# Designing a minibinder against a Petrotogaceae anti-sigma factor antagonist

A binder at this site must cover exposed isoleucine, valine and methionine side chains while accommodating the serines and lysines beside them. Burying nonpolar surface is generally favorable, but taking a polar group out of water carries a cost unless it finds a new partner. The target that poses this problem is an anti-sigma factor antagonist from Petrotogaceae.

Target sequence: MEIVLNEVEGKKIIKISGEIDMSNIKEVKEKILDLKLSEMILDFKDVSYLDSSGIGMLISLHKTAQLKSGSLEIINIEEKIRKLFEMVGLDKILNIK

The starting binder has 86 residues: SLLDDARRFLRMLRNGEARTKSQFRKELRELKNKIRASPETRESAQFMMVVKIAENVVDDFDDEDAAEILKILFANIIKYVEAARQ

The predicted pose of the binder on its target:
Amino acid sequence: MEIVLNEVEGKKIIKISGEIDMSNIKEVKEKILDLKLSEMILDFKDVSYLDSSGIGMLISLHKTAQLKSGSLEIINIEEKIRKLFEMVGLDKILNIK
Amino acid sequence: SLLDDARRFLRMLRNGEARTKSQFRKELRELKNKIRASPETRESAQFMMVVKIAENVVDDFDDEDAAEILKILFANIIKYVEAARQ
């Protein structure tokens, strides 16, 4: 699992690569929050696996962003992950593109 | 059925019969045990996934915020499963 901060057209995008699961979830969450971005854009293009802990983290990051008057957006979601989000109503909570 | 059990928990959340972390954990544990005792199907796997997400939510949020998120999670999985059966 790798996290890289990129800048595209003046926007800071957090690219996550690999698997997000119970074994790394604390590290993933901490690395994202340590970037101290109020407007978080997560690029999921290379996320190969996401379990219930990863989904819980996304809900938690969304809440944190809202409390700081920021935002959380998730882009480049693969169809299988999108269906999972729809099943739990995460598409109604988060900005997913 | 697992669907009936999920409907019961959602009703408890909406009626305030489950409103604390302790109560959420108790209900989620019971539901998790019923899922484990059920045949492994697409539907039972979907309910297990939602239960595990809910457990993470209970750990990360206070009682009121957790209750609101749990209502969203269970309302959506129930609707999703109902749609899949039709």

Nothing here is measured, and all structures and outcomes are computational predictions.

The binder presents helix 3, helix 4 and the loop between them to a largely helical surface. Each variant makes one edit to the parent sequence, meaning the best design so far.

## Variant 1: Asp65Val

Asp65Val reduces predicted target engagement relative to the parent sequence. Asp65, on binder helix 4, forms a salt bridge with target Lys63. Valine still rests against that lysine but cannot pair with its charge, which probably explains the loss. Asp65 stays.

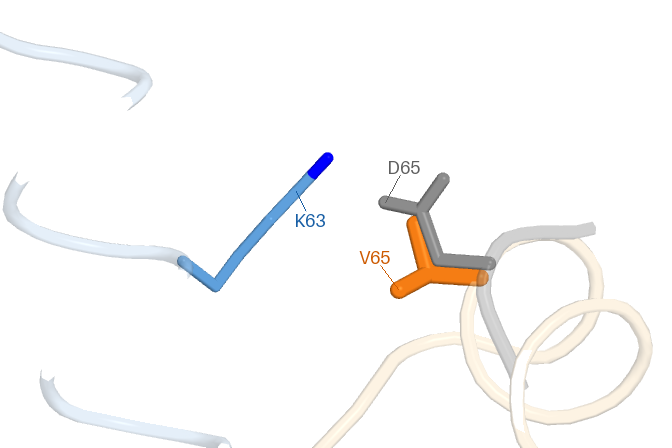
Asp65Val beside target Lys63, with the old side chain gray, the new one orange and target residues blue, as in all close-ups. Throughout, dashed lines are the polar contacts of just the one model drawn; a bond that most other predictions lack is treated as absent in the text.

## Variant 2: Tyr80Met

The Tyr80Met variant's predicted affinity falls below the parent's. Both side chains pack against target Met87 from helix 4, so the identity of the partner explains nothing. A flat, rigid ring may offer methionine a better surface than a flexible chain does. The edit is dropped.

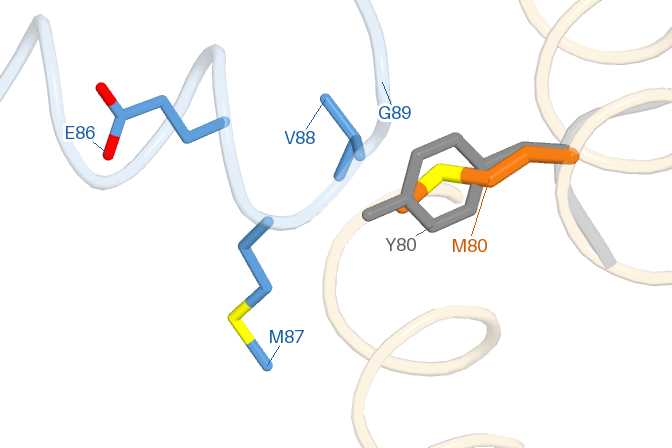
Tyr80Met near target Glu86, Met87, Val88 and Gly89, with the old binder overlaid on the new pose.

## Variant 3: Ile72Val

If you make Ile72Val, modelled binding stays about level. Valine is one carbon smaller but keeps this helix 4 position in contact with target Ile93, so that carbon appears dispensable. With no clear gain, the parent keeps Ile72.

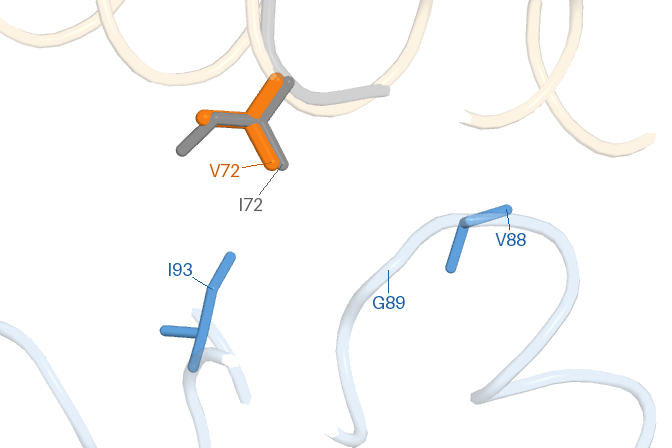
Ile72Val with target Val88, Gly89 and Ile93.

## Variant 4: Lys52Asn

According to the prediction, the Lys52Asn variant binds about as well as the parent. This helix 3 position only grazes target Ser52, before and after the edit. Its length and charge seem to matter little so far out on the interface, and Lys52 remains.

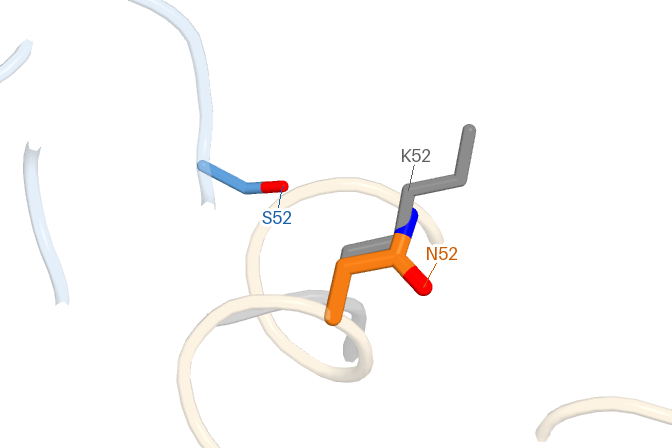
Binder edit Lys52Asn beside target Ser52.

## Variant 5: Asp65Leu

The predicted effect of Asp65Leu is weaker engagement. Leucine lies against target Lys63, and binder Ile69 now reaches that lysine too, but the salt bridge is gone. Together with the valine result, this suggests that nonpolar contact with the lysine does not make up for the missing charge pair. Asp65 is retained.

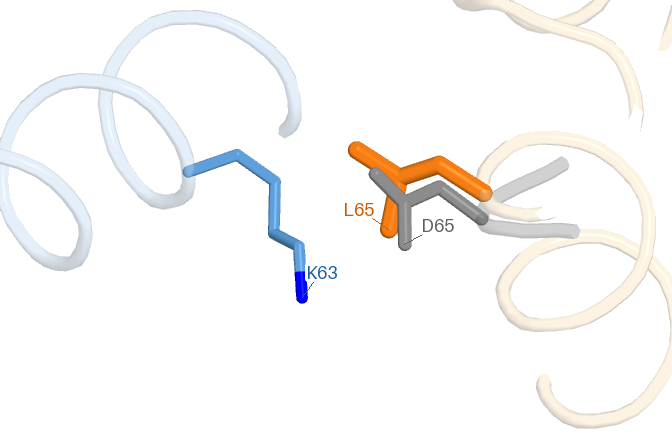
Asp65Leu next to target Lys63.

## Variant 6: Val50Leu

The affinity of the Val50Leu variant is expected to slip below the parent's. Val50, on helix 3, brushes target Met87 and Val88, whereas leucine brushes only Val88. Binder Met49 also loses its contact with target Ser52, so the larger side chain may disturb how its neighbors sit. The parent is unchanged.

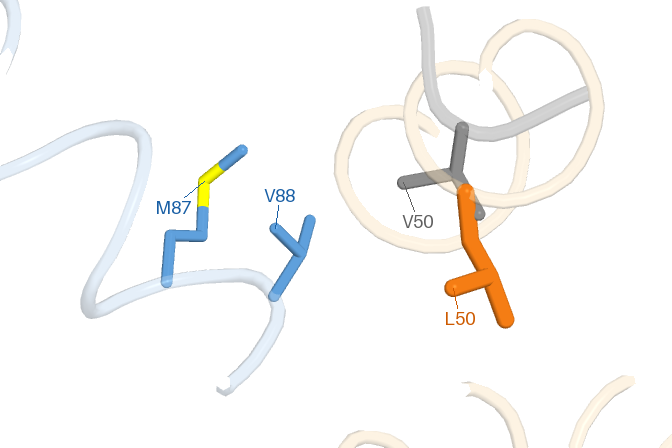
Val50Leu near target Met87 and Val88.

## Variant 7: Phe61His

Make Phe61His, and predicted binding goes up. From the binder's loop, both rings pack against target Ile59, Ser60 and Lys63, so the contacts alone do not explain the gain. One possibility is that a smaller, more polar ring better suits a patch that includes a hydroxyl and an amine. This variant becomes the parent sequence.

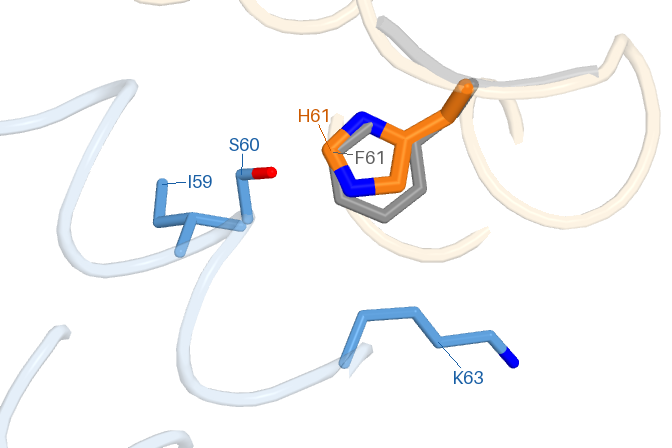
Phe61His with target Ile59, Ser60 and Lys63.

## Variant 8: Asn76Val

The Asn76Val variant is predicted to bind less well than the parent. Asn76, on helix 4, lies against target Val88, Gly89 and Lys92 and hydrogen-bonds to the lysine. Valine cannot make that bond, and meets target Gly89, Leu90 and Ile93 as the binder shifts.

Binder Gln46 gains a hydrogen bond to the backbone of target Met87, and binder Met49 and Val50 settle against target Val88. However, binder Asn56 loses its hydrogen bond to the backbone of target Ser52, and His61 leaves target Ser60 and Lys63. The asparagine may help hold the whole binder in register, and it stays.

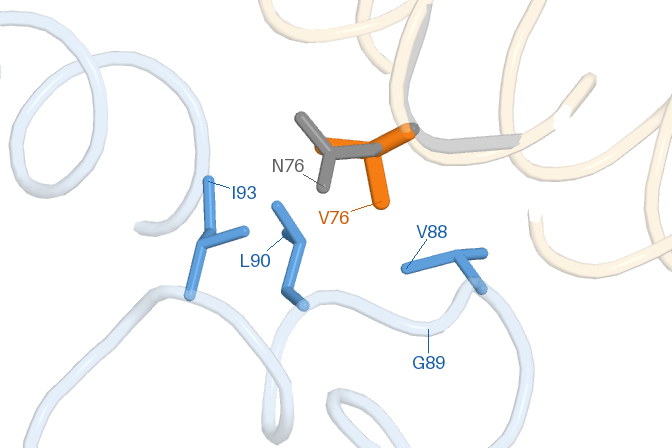
Asn76Val with target Val88, Gly89, Leu90 and Ile93, the old binder overlaid on the new pose.

## Variant 9: Ile53Tyr

Ile53Tyr sharply reduces predicted engagement. Binder Ile53, on helix 3, nestles against target Ser52, Ile55 and Val88. With tyrosine, no reliable binding arrangement emerges, so new contacts cannot be assigned. The bulky ring plausibly does not fit the space, and the edit is discarded.

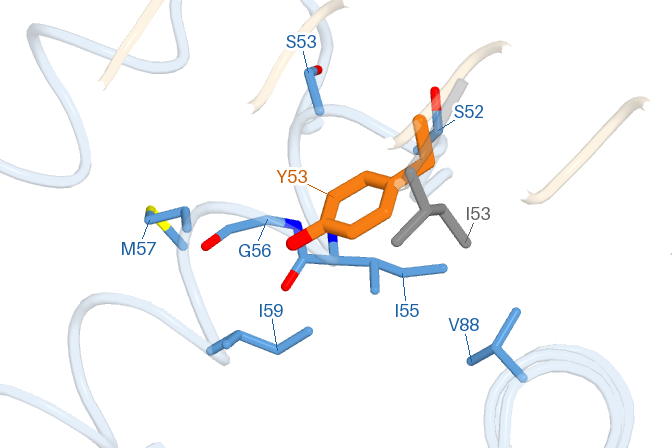
Binder edit Ile53Tyr amid target Ser52, Ser53, Ile55, Gly56, Met57, Ile59 and Val88.

## Variant 10: Asn56Arg

The Asn56Arg variant's computed affinity sinks far below the parent's. Arginine gives up the hydrogen bond from helix 3 to the backbone of target Ser52 and instead lies against target Met22, Ser52 and Ser53.

The binder moves, making the same new contacts with target Met87 and Val88 seen in variant 8. Meanwhile, binder His61, Ile72 and Leu73 lose target Lys63, Ile93 and Val88, respectively. A long side chain here seems to push the binder out of place. Asn56 is kept.

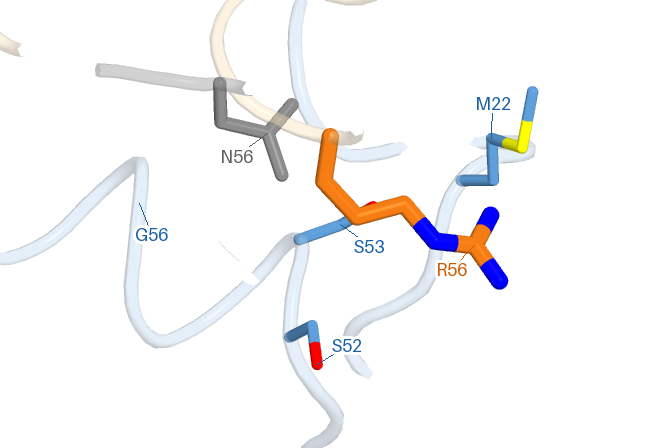
Binder edit Asn56Arg with target Met22, Ser52, Ser53 and Gly56.

## Variant 11: Ile53Glu

If you make Ile53Glu, predicted binding drops steeply. Isoleucine's fit against target Ser52, Ile55 and Val88 gives way to a complex too uncertain to interpret. Glutamate would bring a charge into largely nonpolar surroundings, so polarity as well as bulk may be costly here. Ile53 remains.

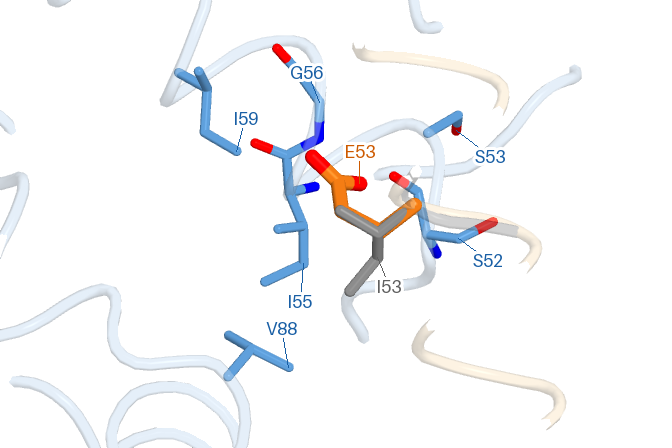
Binder edit Ile53Glu near target Ser52, Ser53, Ile55, Gly56, Ile59 and Val88, with the variant overlaid on the earlier pose.

## Variant 12: Met49His

According to the prediction, the Met49His variant binds much more weakly than the parent. This helix 3 position trades contact with target Ser52 for target Met87, and the binder shifts. Binder Gln46 loses target Met87, His61 loses target Ser60, and Asn56 still touches target Ser52 but no longer bonds to its backbone.

Binder Val50 gains contact with target Val88, and Asp60 hydrogen-bonds to target Ser53, but these do not compensate. A polar ring may be poorly suited to the nonpolar surface around Met87. The edit is not carried forward.

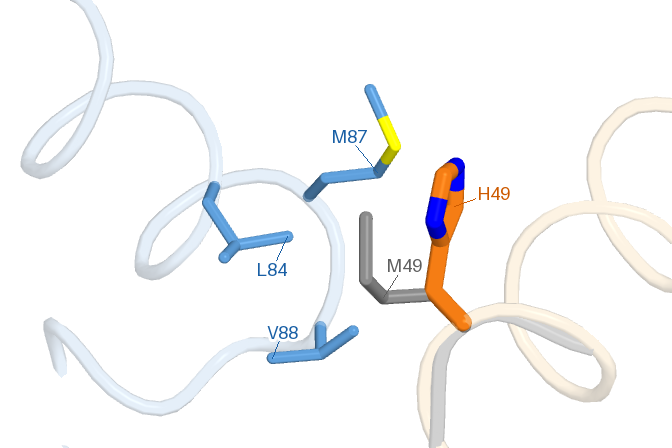
Met49His with target Leu84, Met87 and Val88, the old binder overlaid on the new pose.

## Variant 13: Asn56Gln

The computed effect of Asn56Gln is a large loss of engagement. Glutamine keeps the amide that asparagine uses to bond to the backbone of target Ser52, adding just one methylene, yet the binder's placement becomes uncertain. As with arginine, extra length is the likely problem. The parent keeps Asn56.

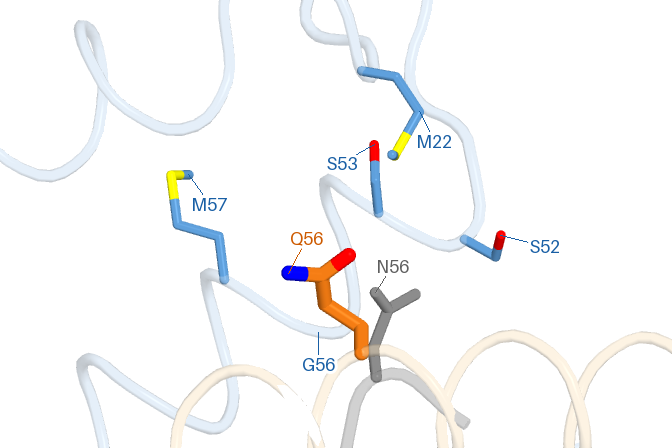
Binder edit Asn56Gln near target Met22, Ser52, Ser53, Gly56 and Met57.

## Variant 14: Tyr80His

The Tyr80His variant's predicted affinity rises above the parent's. Histidine keeps a ring against target Met87, in line with the preference suggested by variant 2. Elsewhere, binder Asp60 gains contact with target Ser60, and Ile72 with target Gly89.

Binder Asn56 loses its hydrogen bond to the backbone of target Ser52. That bond therefore looks dispensable, which favors size as the explanation for the arginine and glutamine results. His80 joins His61 in the parent sequence.

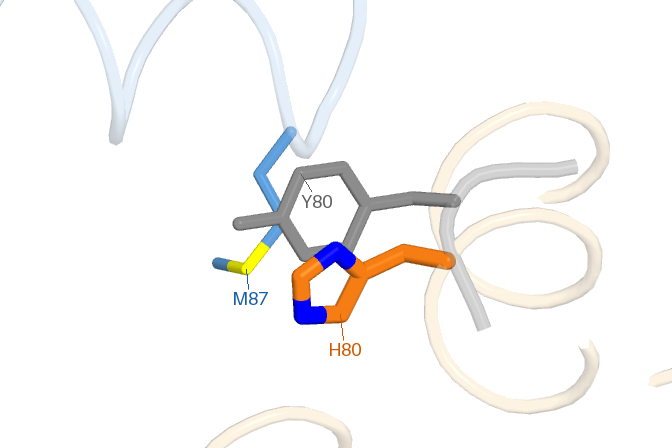
Tyr80His beside target Met87.

## Variant 15: Gln46Lys

With Gln46Lys, modelled binding goes down. Both residues pack against target Met87 from helix 3, but binder Asp60 loses its contact with target Ser60. A positive charge may be less welcome beside methionine than a neutral amide, although the contacts do not establish a cause. Gln46 stays.

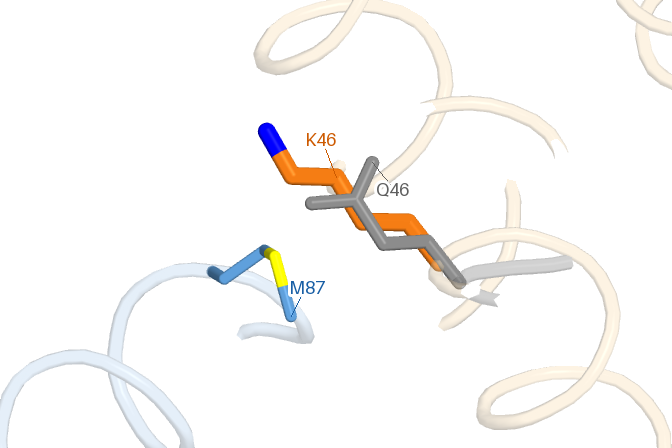
Gln46Lys beside target Met87.

## Variant 16: Ile53Phe

The Ile53Phe variant is predicted to bind far less well than the parent. Here binder Ile53 rests against target Ser52 and Ile55, and phenylalanine leaves the binder without a dependable placement. Since this ring lacks tyrosine's hydroxyl, being nonpolar is apparently not enough. All three replacements point to a need for a compact aliphatic side chain, and Ile53 is retained.

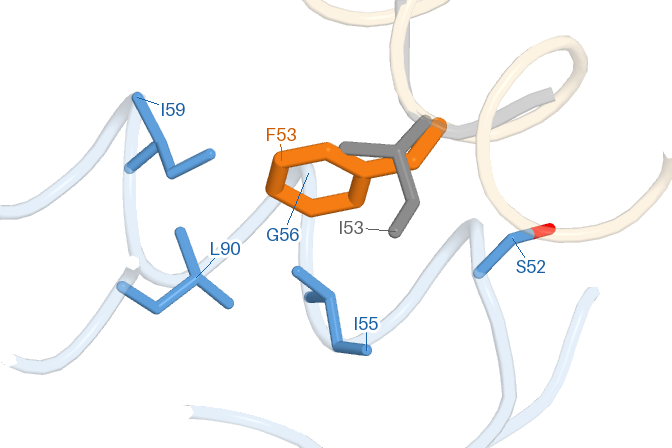
Binder edit Ile53Phe near target Ser52, Ile55, Gly56, Ile59 and Leu90, with the variant overlaid on the earlier pose.

## Variant 17: Met49Phe

Met49Phe improves predicted engagement relative to the parent. In the current parent, Met49 packs against target Leu84 and Met87. Phenylalanine keeps these partners and extends to target Asp51, Ser52, Ile55 and Val88, while binder Ile53 regains target Val88.

The broad nonpolar ring appears to bridge the two stretches of target helix. Histidine's poor showing here, albeit in an earlier parent, suggests that hydrophobicity matters as well as shape. Phe49 is carried forward.

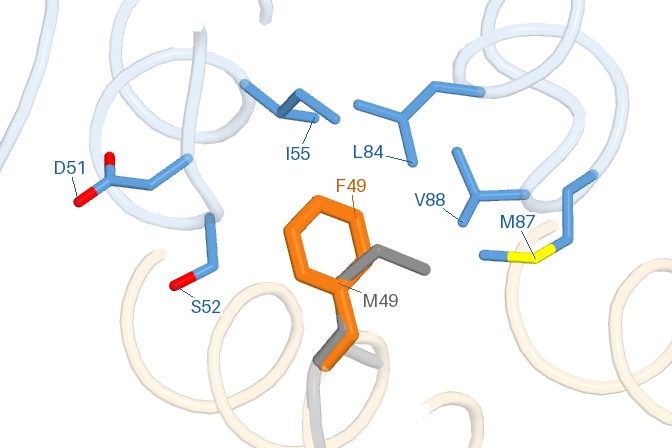
Met49Phe with target Asp51, Ser52, Ile55, Leu84, Met87 and Val88.

## Variant 18: Asn76Ile

The Asn76Ile variant's affinity is predicted to fall below the parent's. Isoleucine loses target Val88 and the hydrogen bond to Lys92, lying against target Gly89 and Ile93 as the binder shifts. Binder Gln46 and Asn56 gain hydrogen bonds to the backbone of target Met87 and to target Ser52, respectively, and Val50 meets target Val88.

Against this, binder Phe49, Ile53 and Asp60 lose target Asp51, Val88 and Ser60, respectively. As with valine, a branched nonpolar residue seems unable to replace the amide's positioning role. Asn76 stays.

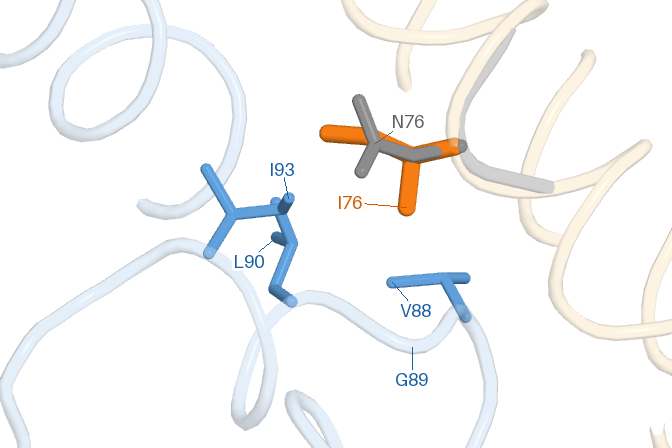
Asn76Ile with target Val88, Gly89, Leu90 and Ile93, the old binder overlaid on the new pose.

## The final design

The best design is variant 17, which combines Met49Phe, Phe61His and Tyr80His. It is predicted to bind far better than the starting design, and its interface is modelled with confidence.

Final sequence: SLLDDARRFLRMLRNGEARTKSQFRKELRELKNKIRASPETRESAQFMFVVKIAENVVDDHDDEDAAEILKILFANIIKHVEAARQ

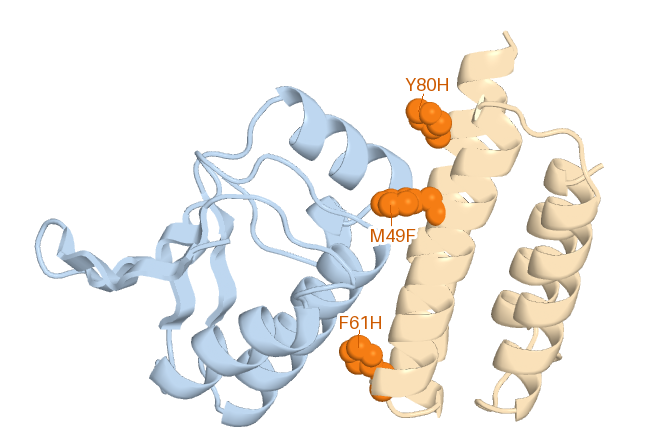
The final complex, with the target pale blue, the binder pale orange and the side chains that differ from the start as orange spheres.

## What this target wants from a binder

The predictions favor a closely fitted nonpolar center over target Ile55, Leu84, Met87 and Val88, with a broad hydrophobic ring at binder position 49 and a compact isoleucine at 53. Binder Ile69, Ile72, Leu73 and Ile77 extend this surface along helix 4, and position 72 also tolerates valine.

Around that center, they favor polar residues. Binder Asp65 pairs with target Lys63, Asn76 hydrogen-bonds to target Lys92, and neutral Gln46 lies against target Met87. Of the residues tried, histidine does best at binder position 61, beside target Ile59 and Lys63, and at position 80, against target Met87.

The predictions weigh most heavily against aromatic or acidic residues at binder position 53, side chains longer than asparagine at 56, and histidine at 49. They also disfavor nonpolar replacements at 65 and 76, leucine at 50, lysine at 46 and methionine at 80. Added hydrophobic surface is favored where it fills available space without displacing a polar partner.